# Design review: a minibinder for a Hydrogenophaga DUF4124 protein

The starting design is a helical minibinder of 65 residues, and modelling finds no convincing place for it on its target. That target is a DUF4124 domain-containing protein from an unclassified Hydrogenophaga, and the sequence used may be one domain of it.

Target: MAGAAFAGVFKCKGPDGTVIFQDSACGPNTQSLQPAKADVGPAVNLSLPLAQRLKNPLDKRRLDAAIKISGMQMGLRKSLEHCQRNAPDQAAALQTLLNNWRSERASAISASERLIEKYLTMSERMDAFTKANEALSSIDLRASSDPAVNANNCKNAVTKIRTLLDTRYADVYAQVESGR

Starting design: MLVYTKKEKKFLKSVYDIETFQEALNFLLSGNEDLNELKKDYLKFFGIKSIEEAIKVLREAVKKE

This is the structural model for those sequences.
């Protein structure tokens, strides 16, 4: 029988790549392989009504911000898809905008995903994202038969999205992290 | 047989700009790599294991529409 302990409390990776289960914190020159927990608190019972799941008003504010952040990501992907299909020469700027936003806001985006998974059933996520995406109608793009209209709309979309991120969505990242 | 609820139809229209099974099928058949995260989200929302399974179900739904 290989001598590896299997029932440890901590899963640790040594410098040689060996994985050890032990009942104390990982020592120097090892790293914990336990996944980092989101600062979203303990699991909730999704069988309860949403109001009962959201007893703490800070958690409600965090969830509201999380929905906005995830809605913005879906809205950006939707605008990018539209421009890739209908005005490909204008799509690179939107791709760059999306990539930069995801990099800059990676922590808030990750927290948003975990809060949504913690607090919302799949049915409730559909409702929340529908509403969040409807609130982004100002960046919603419609295909035109005129290629010049599509190109202009995709060029203008970059500016509109930057303005939204810097104004209406400026504070959501702090809100998702702390509930302030 | 695939039947979208009223909530699912509203969600698909709002988030994906999809109103019919044919449009959903076209979305999933698209080769555009920038859509891959949207396709992943679609699978997650509807509890579907893979793009291929979703396409199979939608092809059947389109035939019966």
């Amino acid at each position: 029988m290989a001598g590896a302990a299997f029932a440890g409390v901590f899963k640790c990776k040594g410098p040689d790549g060996t994985v050890i289960f032990q009942d104390s914190a990982c020592g120097p020159n090892t790293q914990s392989l336990q996944p980092a927990k989101a600062d979203v608190g303990p699991a909730v019972n999704l069988s309860l009504p949403l109001a009962q799941r959201l007893k703490n008003p800070l958690d409600k504010r965090r969830l509201d911000a999380a929905i906005k952040i995830s809605g913005m990501q879906m809205g950006l992907r939707k605008s990018l898809e539209h421009c890739q299909r209908n005005a490909p020469d204008q799509a690179a700027a939107l791709q760059t905008l999306l990539n930069n936003w995801r990099s800059e806001r990676a922590s808030a985006i990750s927290a948003s995903e975990r809060l949504i998974e913690k607090y919302l059933t799949m049915s409730e996520r559909m409702d929340a994202f529908t509403k969040a995406n409807e609130a982004l109608s100002s960046i919603d793009l419609r295909a035109s038969s005129d290629p010049a209209v599509n190109a202009n709309n995709c060029k203008n979309a970059v500016t509109k999205i930057r303005t939204l991120l810097d104004t209406r969505y400026a504070d959501v990242y702090a809100q998702v992290e702390s509930g302030r | 047989m695939l039947v979208y609820t009223k909530k699912e139809k509203k969600f698909l229209k709002s988030v994906y700009d999809i109103e019919t099974f044919q449009e959903a099928l076209n979305f999933l058949l698209s080769g555009n790599e920038d859509l891959n995260e949207l396709k992943k989200d679609y699978l997650k929302f509807f509890g579907i294991k893979s793009i291929e399974e979703a396409i199979k179900v939608l092809r059947e739904a389109v035939k019966k529409e």

All structures and binding effects described here are predicted, and none has been measured. Each design is made from the running best, initially the starting design, and compared with it.

## The binder's first helix and its neighbors

The first design combines Glu8→Thr in helix 1 with Phe46→Gln in helix 3, and it ranks worse. One edit removes a charge and the other an aromatic ring, but neither this design nor its parent settles into a reliable pose, so there are no contacts to explain the difference.

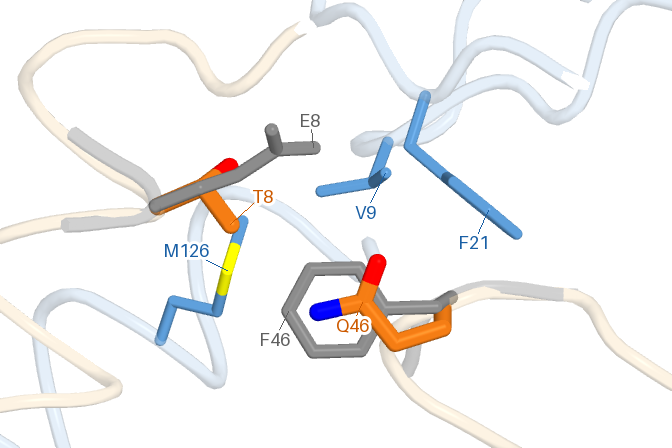
Glu8→Thr and Phe46→Gln near target Val9, Phe21 and Met126, with the old binder laid onto the new pose, old side chains gray, new ones orange and target residues blue. Throughout, dashed lines are the polar contacts of just the one model drawn; the description keeps to bonds found in a majority of the models.

Ser14→Ala, in helix 1, ranks far better and becomes the running best. The binder now has a well-defined pose, in which Ala14 rests against target Thr130 and its backbone hydrogen-bonds to target Lys78. Serine could offer the same backbone bond, so the gain probably comes from the side chain. Alanine favors a helix more than serine does, and it can sit against a partner without burying a hydroxyl that needs a hydrogen bond.

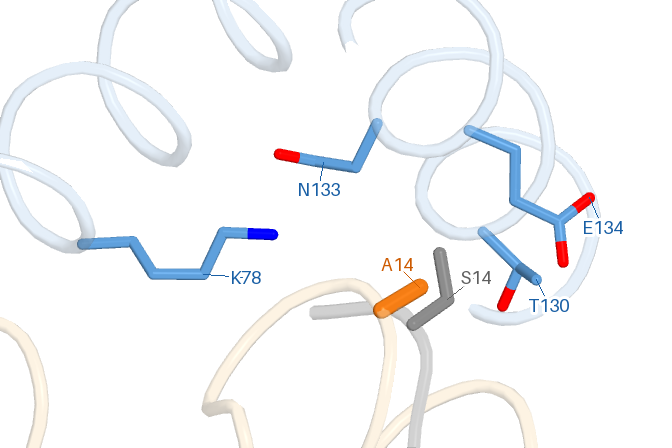
Ser14→Ala beside target Lys78, Thr130, Asn133 and Glu134.

Together, Phe11→Lys and Val15→Ala are computed to be strongly unfavorable. In the running best, Phe11 lies against target Met126 and Phe129, while Val15, a helical turn along, meets target Met74, Phe129 and Asn133. After the edits the pose can no longer be trusted. Putting a charge on this largely nonpolar patch and shrinking its neighbor could each do damage, and the pairing does not separate them.

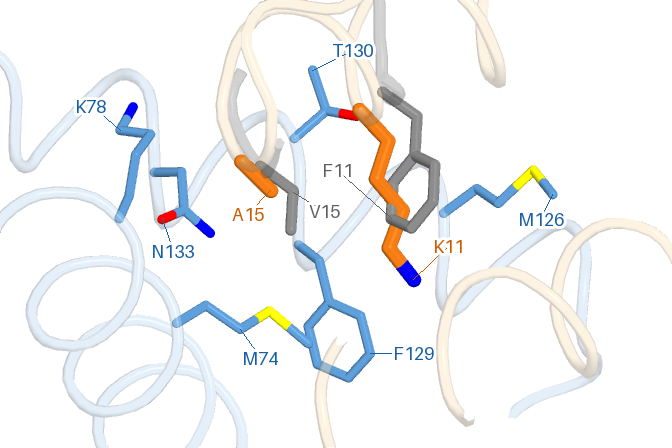
Phe11→Lys and Val15→Ala laid onto the earlier pose, near target Met74, Met126, Phe129 and Asn133.

The design with Lys13→Glu in helix 1 and Asp34→Phe in helix 3 ranks far worse. Lys13 only grazes target Lys78, whereas Asp34 hydrogen-bonds to target Gln84. The variant has no dependable placement. A bulky ring may fit poorly at position 34, although the charge reversal at 13 could also be responsible.

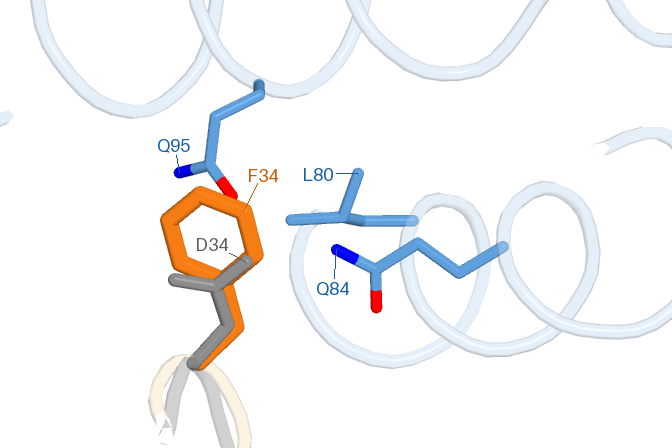
Asp34→Phe laid onto the earlier pose, beside target Leu80, Gln84 and Gln95.

Pairing Phe11→Leu with Asp17→Ala is also computed to be highly unfavorable, and the pose is again lost. Leucine keeps position 11 hydrophobic but lacks the flat ring that lies against target Met126 and Phe129. Asp17, in the following loop, touches target Lys78, and alanine removes a negative charge from beside that lysine. Either loss could matter, so the need for an aromatic residue remains an inference.

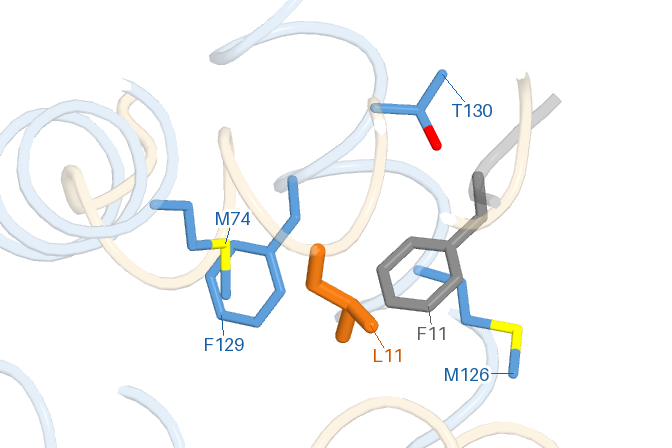
Phe11→Leu laid onto the earlier pose, among target Met74, Met126, Phe129 and Thr130.

## Helix 3 and the target surface from Arg77 to Gln84

With Asp34→Leu and Leu38→Thr, both in helix 3, the design ranks better, and both edits are carried forward. Position 34 trades its hydrogen bond to target Gln84 for packing against target Leu80 and Glu81. Position 38 goes from solid contact with target Arg77 to a light touch. Replacing an acid near Glu81 with a nonpolar side chain is a plausible benefit, though the credit belongs to the pair.

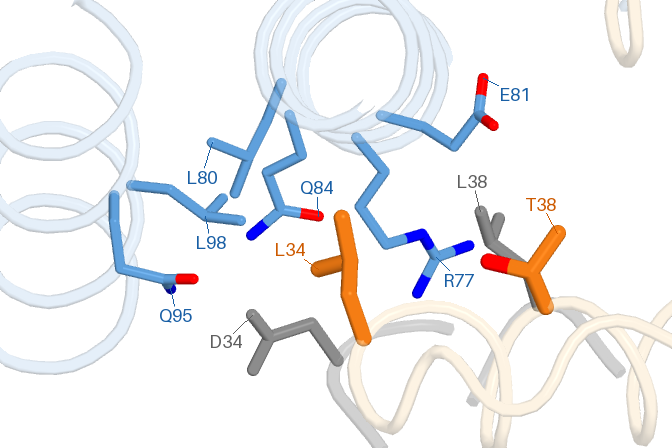
Asp34→Leu and Leu38→Thr facing target Arg77, Leu80, Glu81 and Gln84.

On its own, Leu34→Ala ranks worse. The shorter side chain leaves target Leu80 and Glu81 for Gln84, and the binder shifts. Binder Lys7 gains contact with target Ser123, Ala14 reaches Asn133, and Thr38 hydrogen-bonds to Glu81. These gains apparently do not repay what goes: the packing of binder Val15 against target Phe129, the hydrogen bond from Asn32 to Gln84, and the salt bridge from Glu37 to Arg77.

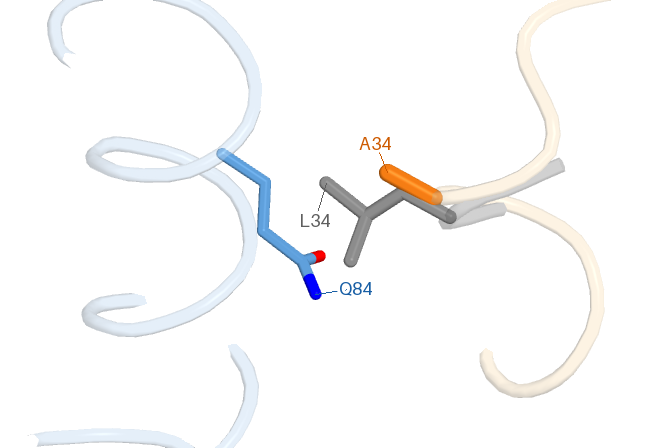
Leu34→Ala beside target Gln84, with the old binder laid onto the new pose.

Combining Tyr16→Phe, Leu34→Ala and Phe46→Leu gives a design that ranks far worse. Position 16 loses its faint contact with target Lys78, and Ala34 only brushes Gln84 where leucine packed against Leu80 and Glu81. Leu46 scarcely reaches target Met126, on which the phenylalanine rested. The drop is larger than for Leu34→Ala alone, which suggests that at least one of the other edits adds a cost.

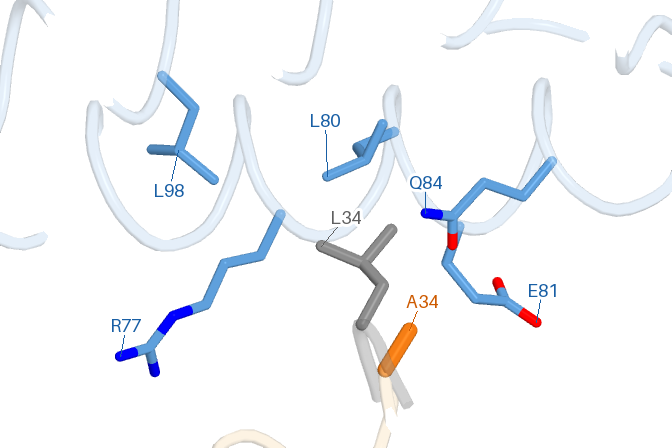
Leu34→Ala near target Arg77, Leu80, Glu81 and Gln84.

Asn32→Asp, in the loop before helix 3, is computed to be strongly unfavorable by itself. Asn32 hydrogen-bonds to target Gln84, while the aspartate keeps no stable contact. The pose shifts, with binder Leu34 leaving target Leu80 and meeting Gln84, and Lys7 picking up Ser123. Aspartate has nearly the same shape as asparagine, so chemistry is the likely cause: it cannot donate a side-chain hydrogen bond, and it brings negative charge toward target Glu81.

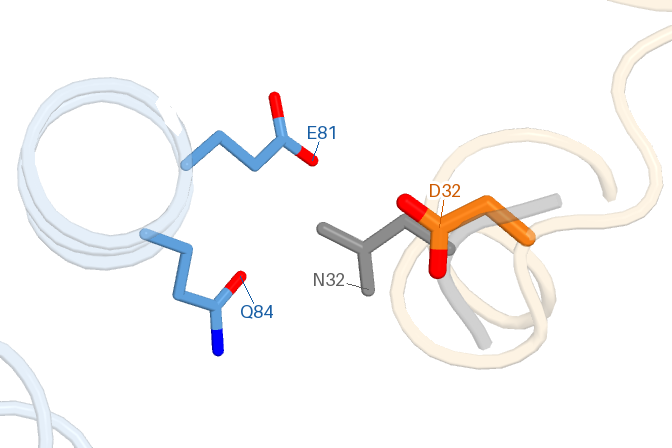
Asn32→Asp beside target Glu81 and Gln84.

A design carrying Val3→Ile, Leu34→Ala and Ala54→Gly ranks far worse. Ala34 gives up the leucine's contacts with target Leu80 and Glu81 and merely skims Gln84 and Gln95. Positions 3 and 54 have no lasting contact with the target before or after. Glycine may weaken helix 4, but the contacts cannot show that.

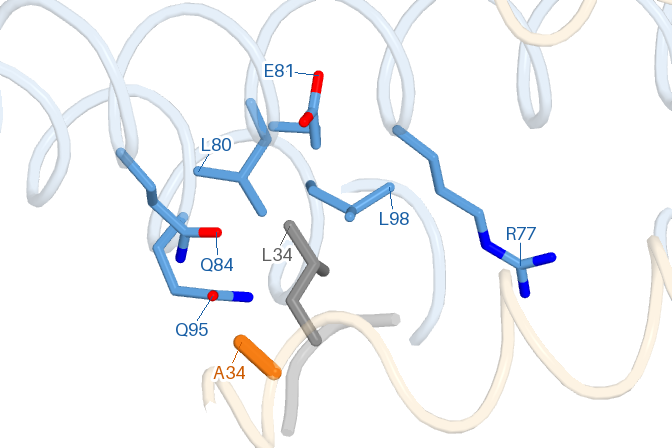
Leu34→Ala with target Leu80, Glu81, Gln84 and Gln95 nearby.

## The two contact helices and the scaffold behind them

Ala14→Thr with Leu43→Lys ranks far worse. Thr14 keeps the backbone bond to target Lys78 and the packing against Thr130, and it also reaches Asn133. Binder Lys10 even gains a salt bridge to target Glu134, while position 43 stays clear of the target. These contacts do not account for the result. Threonine's weaker preference for helices, or a lysine disturbing the binder's own packing, might.

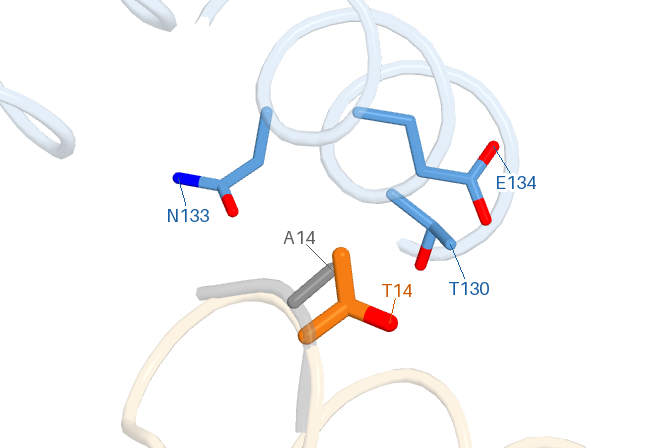
Ala14→Thr beside target Thr130, Asn133 and Glu134.

The combination of Phe27→Met, Leu34→Ala and Lys56→Glu is computed to be favorable, and all three edits enter the running best. This time Ala34 retains the leucine's contacts with target Leu80 and Glu81, and binder Phe45 gains one with target Arg125. Position 27 in helix 2 and position 56 in helix 4 have no steady part in the interface. Since Leu34→Ala alone ranks worse, one or both of these edits probably help indirectly, perhaps by adjusting how helix 3 sits.

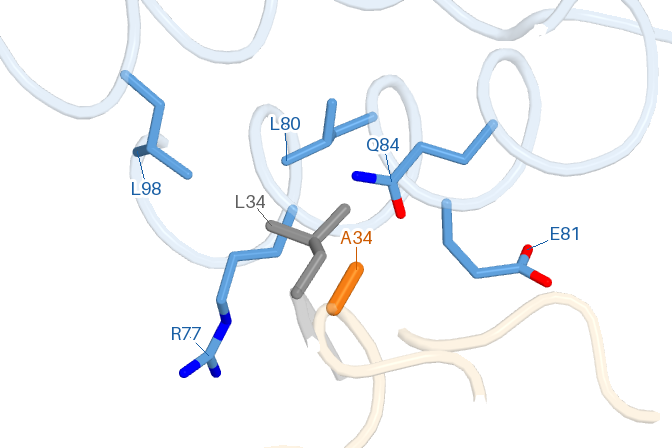
Leu34→Ala facing target Arg77, Leu80, Glu81 and Gln84.

Phe11→Ser, Tyr16→Glu and Lys49→Leu together rank far worse, leaving the binder without a credible pose. In the running best, Tyr16 lightly touches target Met74 and Lys78, and Lys49 sits in a loop with no regular target contact. Phe11 covers target Met126 and Phe129, which a small polar serine could hardly do. It is the leading suspect because every design that replaces it loses the pose, although none changes it alone.

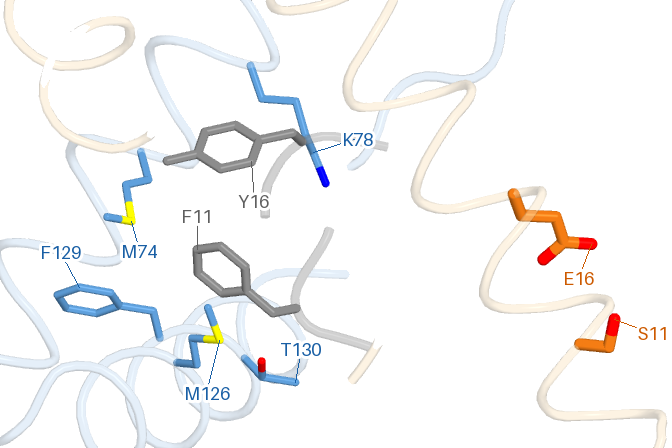
Phe11→Ser and Tyr16→Glu laid onto the earlier pose, near target Met74, Lys78, Met126 and Phe129.

The single edit Glu8→Leu is computed to be markedly unfavorable. Both side chains lie against target Met126, so leucine might seem the natural match, but the binder moves. Its Tyr4 comes onto target Met122 and Met126, and Thr38 hydrogen-bonds to Glu81. Meanwhile binder Asn32 loses its bond to target Gln84, and Ala34 leaves Leu80 and Glu81. Extra nonpolar contact at one end of the interface appears to come at the expense of the other.

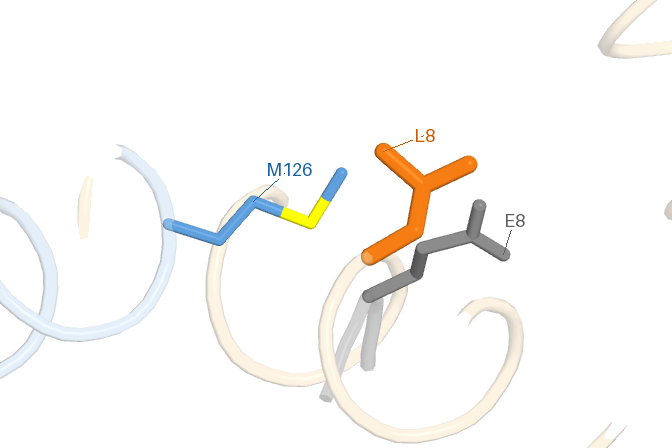
Glu8→Leu against target Met126.

With Lys7→Arg, Lys10→Arg and Val15→Asp, all in helix 1, the design ranks far worse. In the running best, Lys7 hydrogen-bonds to target Ser123, packs against Met126 and Asp127, and forms a salt bridge with Asp127, while Lys10 brushes Thr130. The variant adopts a different pose in which neither arginine holds a contact. Asp15 ends up near the like-charged target Asp127, away from the valine's site on Met74, Phe129 and Asn133. The arginines preserve charge, so an acid in place of the nonpolar valine is the likeliest cause, though it is not isolated.

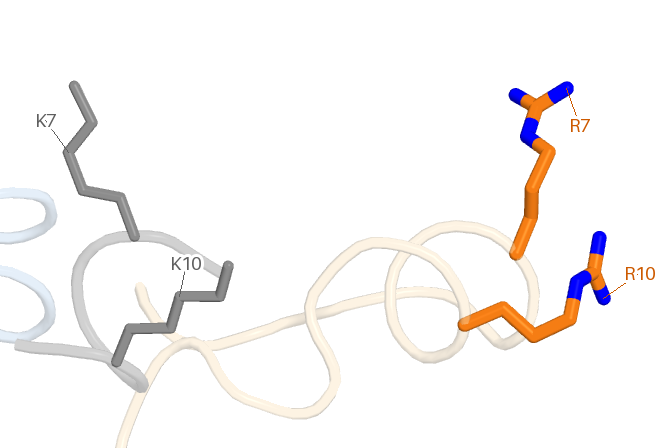
Lys7→Arg and Lys10→Arg, with the old binder laid onto the new pose and no target residue close enough to draw.

Glu23→Asp in helix 2 with Val57→Glu in helix 4 ranks better, and both edits are kept. Neither position engages the target before or after, and the only interface change is that binder Phe45 loses its contact with target Arg125. The contacts leave the gain unexplained, and an effect on the binder's fold or overall charge is only a possibility.

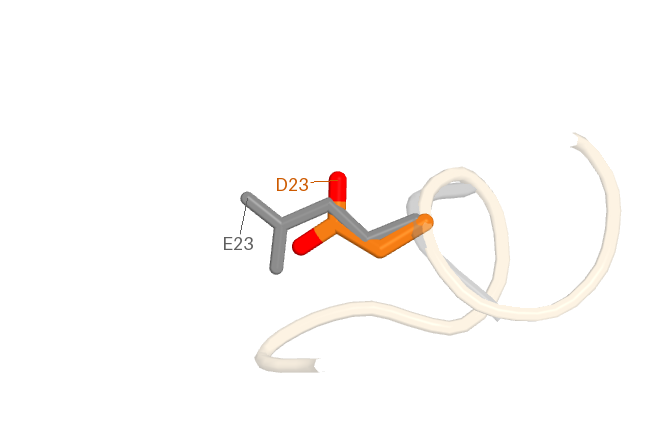
Glu23→Asp, with no target residue close enough to draw.

## The resulting complex and what the target wants

That design is the best overall. It ranks far better than the start and has a confidently predicted interface, carrying Ser14→Ala, Glu23→Asp, Phe27→Met, Asp34→Ala, Leu38→Thr, Lys56→Glu and Val57→Glu.

Final design: MLVYTKKEKKFLKAVYDIETFQDALNMLLSGNEALNETKKDYLKFFGIKSIEEAIEELREAVKKE

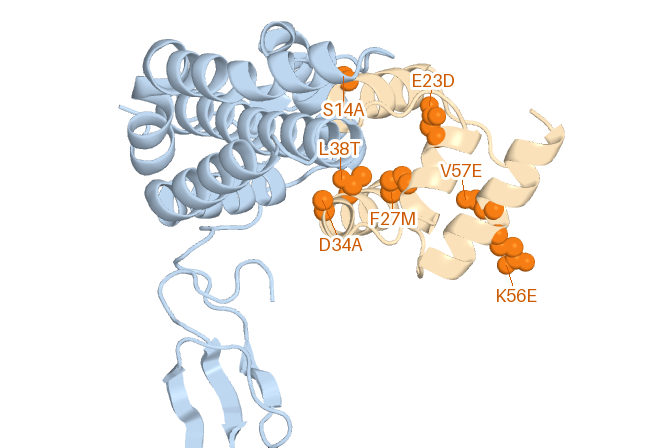
The whole final complex, with the target pale blue, the binder pale orange and side chains that differ from the start shown as orange spheres.

The predictions favor a binder that covers target Met74, Met122, Met126 and Phe129 with nonpolar side chains. Here that means an aromatic Phe11 and a compact Val15 from helix 1, joined by Phe45 from helix 3. Alanine at position 14, against target Thr130, has the clearest support of any edit.

Around that patch, the modelled interface relies on complementary charges and hydrogen bonds. Binder Lys7 pairs with target Asp127, Glu37 with Arg77 and Arg102, Asp41 with Arg77, and Lys44 with Glu117, although Lys44 also lies near the positive Arg125. Thr38 hydrogen-bonds to target Arg77, and Ala34 and Leu35 rest against Glu81. Of these, positions 35, 37, 41 and 44 are untested, as is 45. Position 34 suits leucine or alanine, depending on the rest of the scaffold.

The predictions argue most directly against leucine in place of Glu8 and aspartate in place of Asn32, even though Asn32 is not among the final contacts. On the weaker evidence of combined edits, they also disfavor replacing Phe11, shrinking or charging Val15, and putting a bulky ring at position 34. Added contacts are no guarantee of stronger predicted binding: the favored designs keep helix 1 and helix 3 seated on the target together.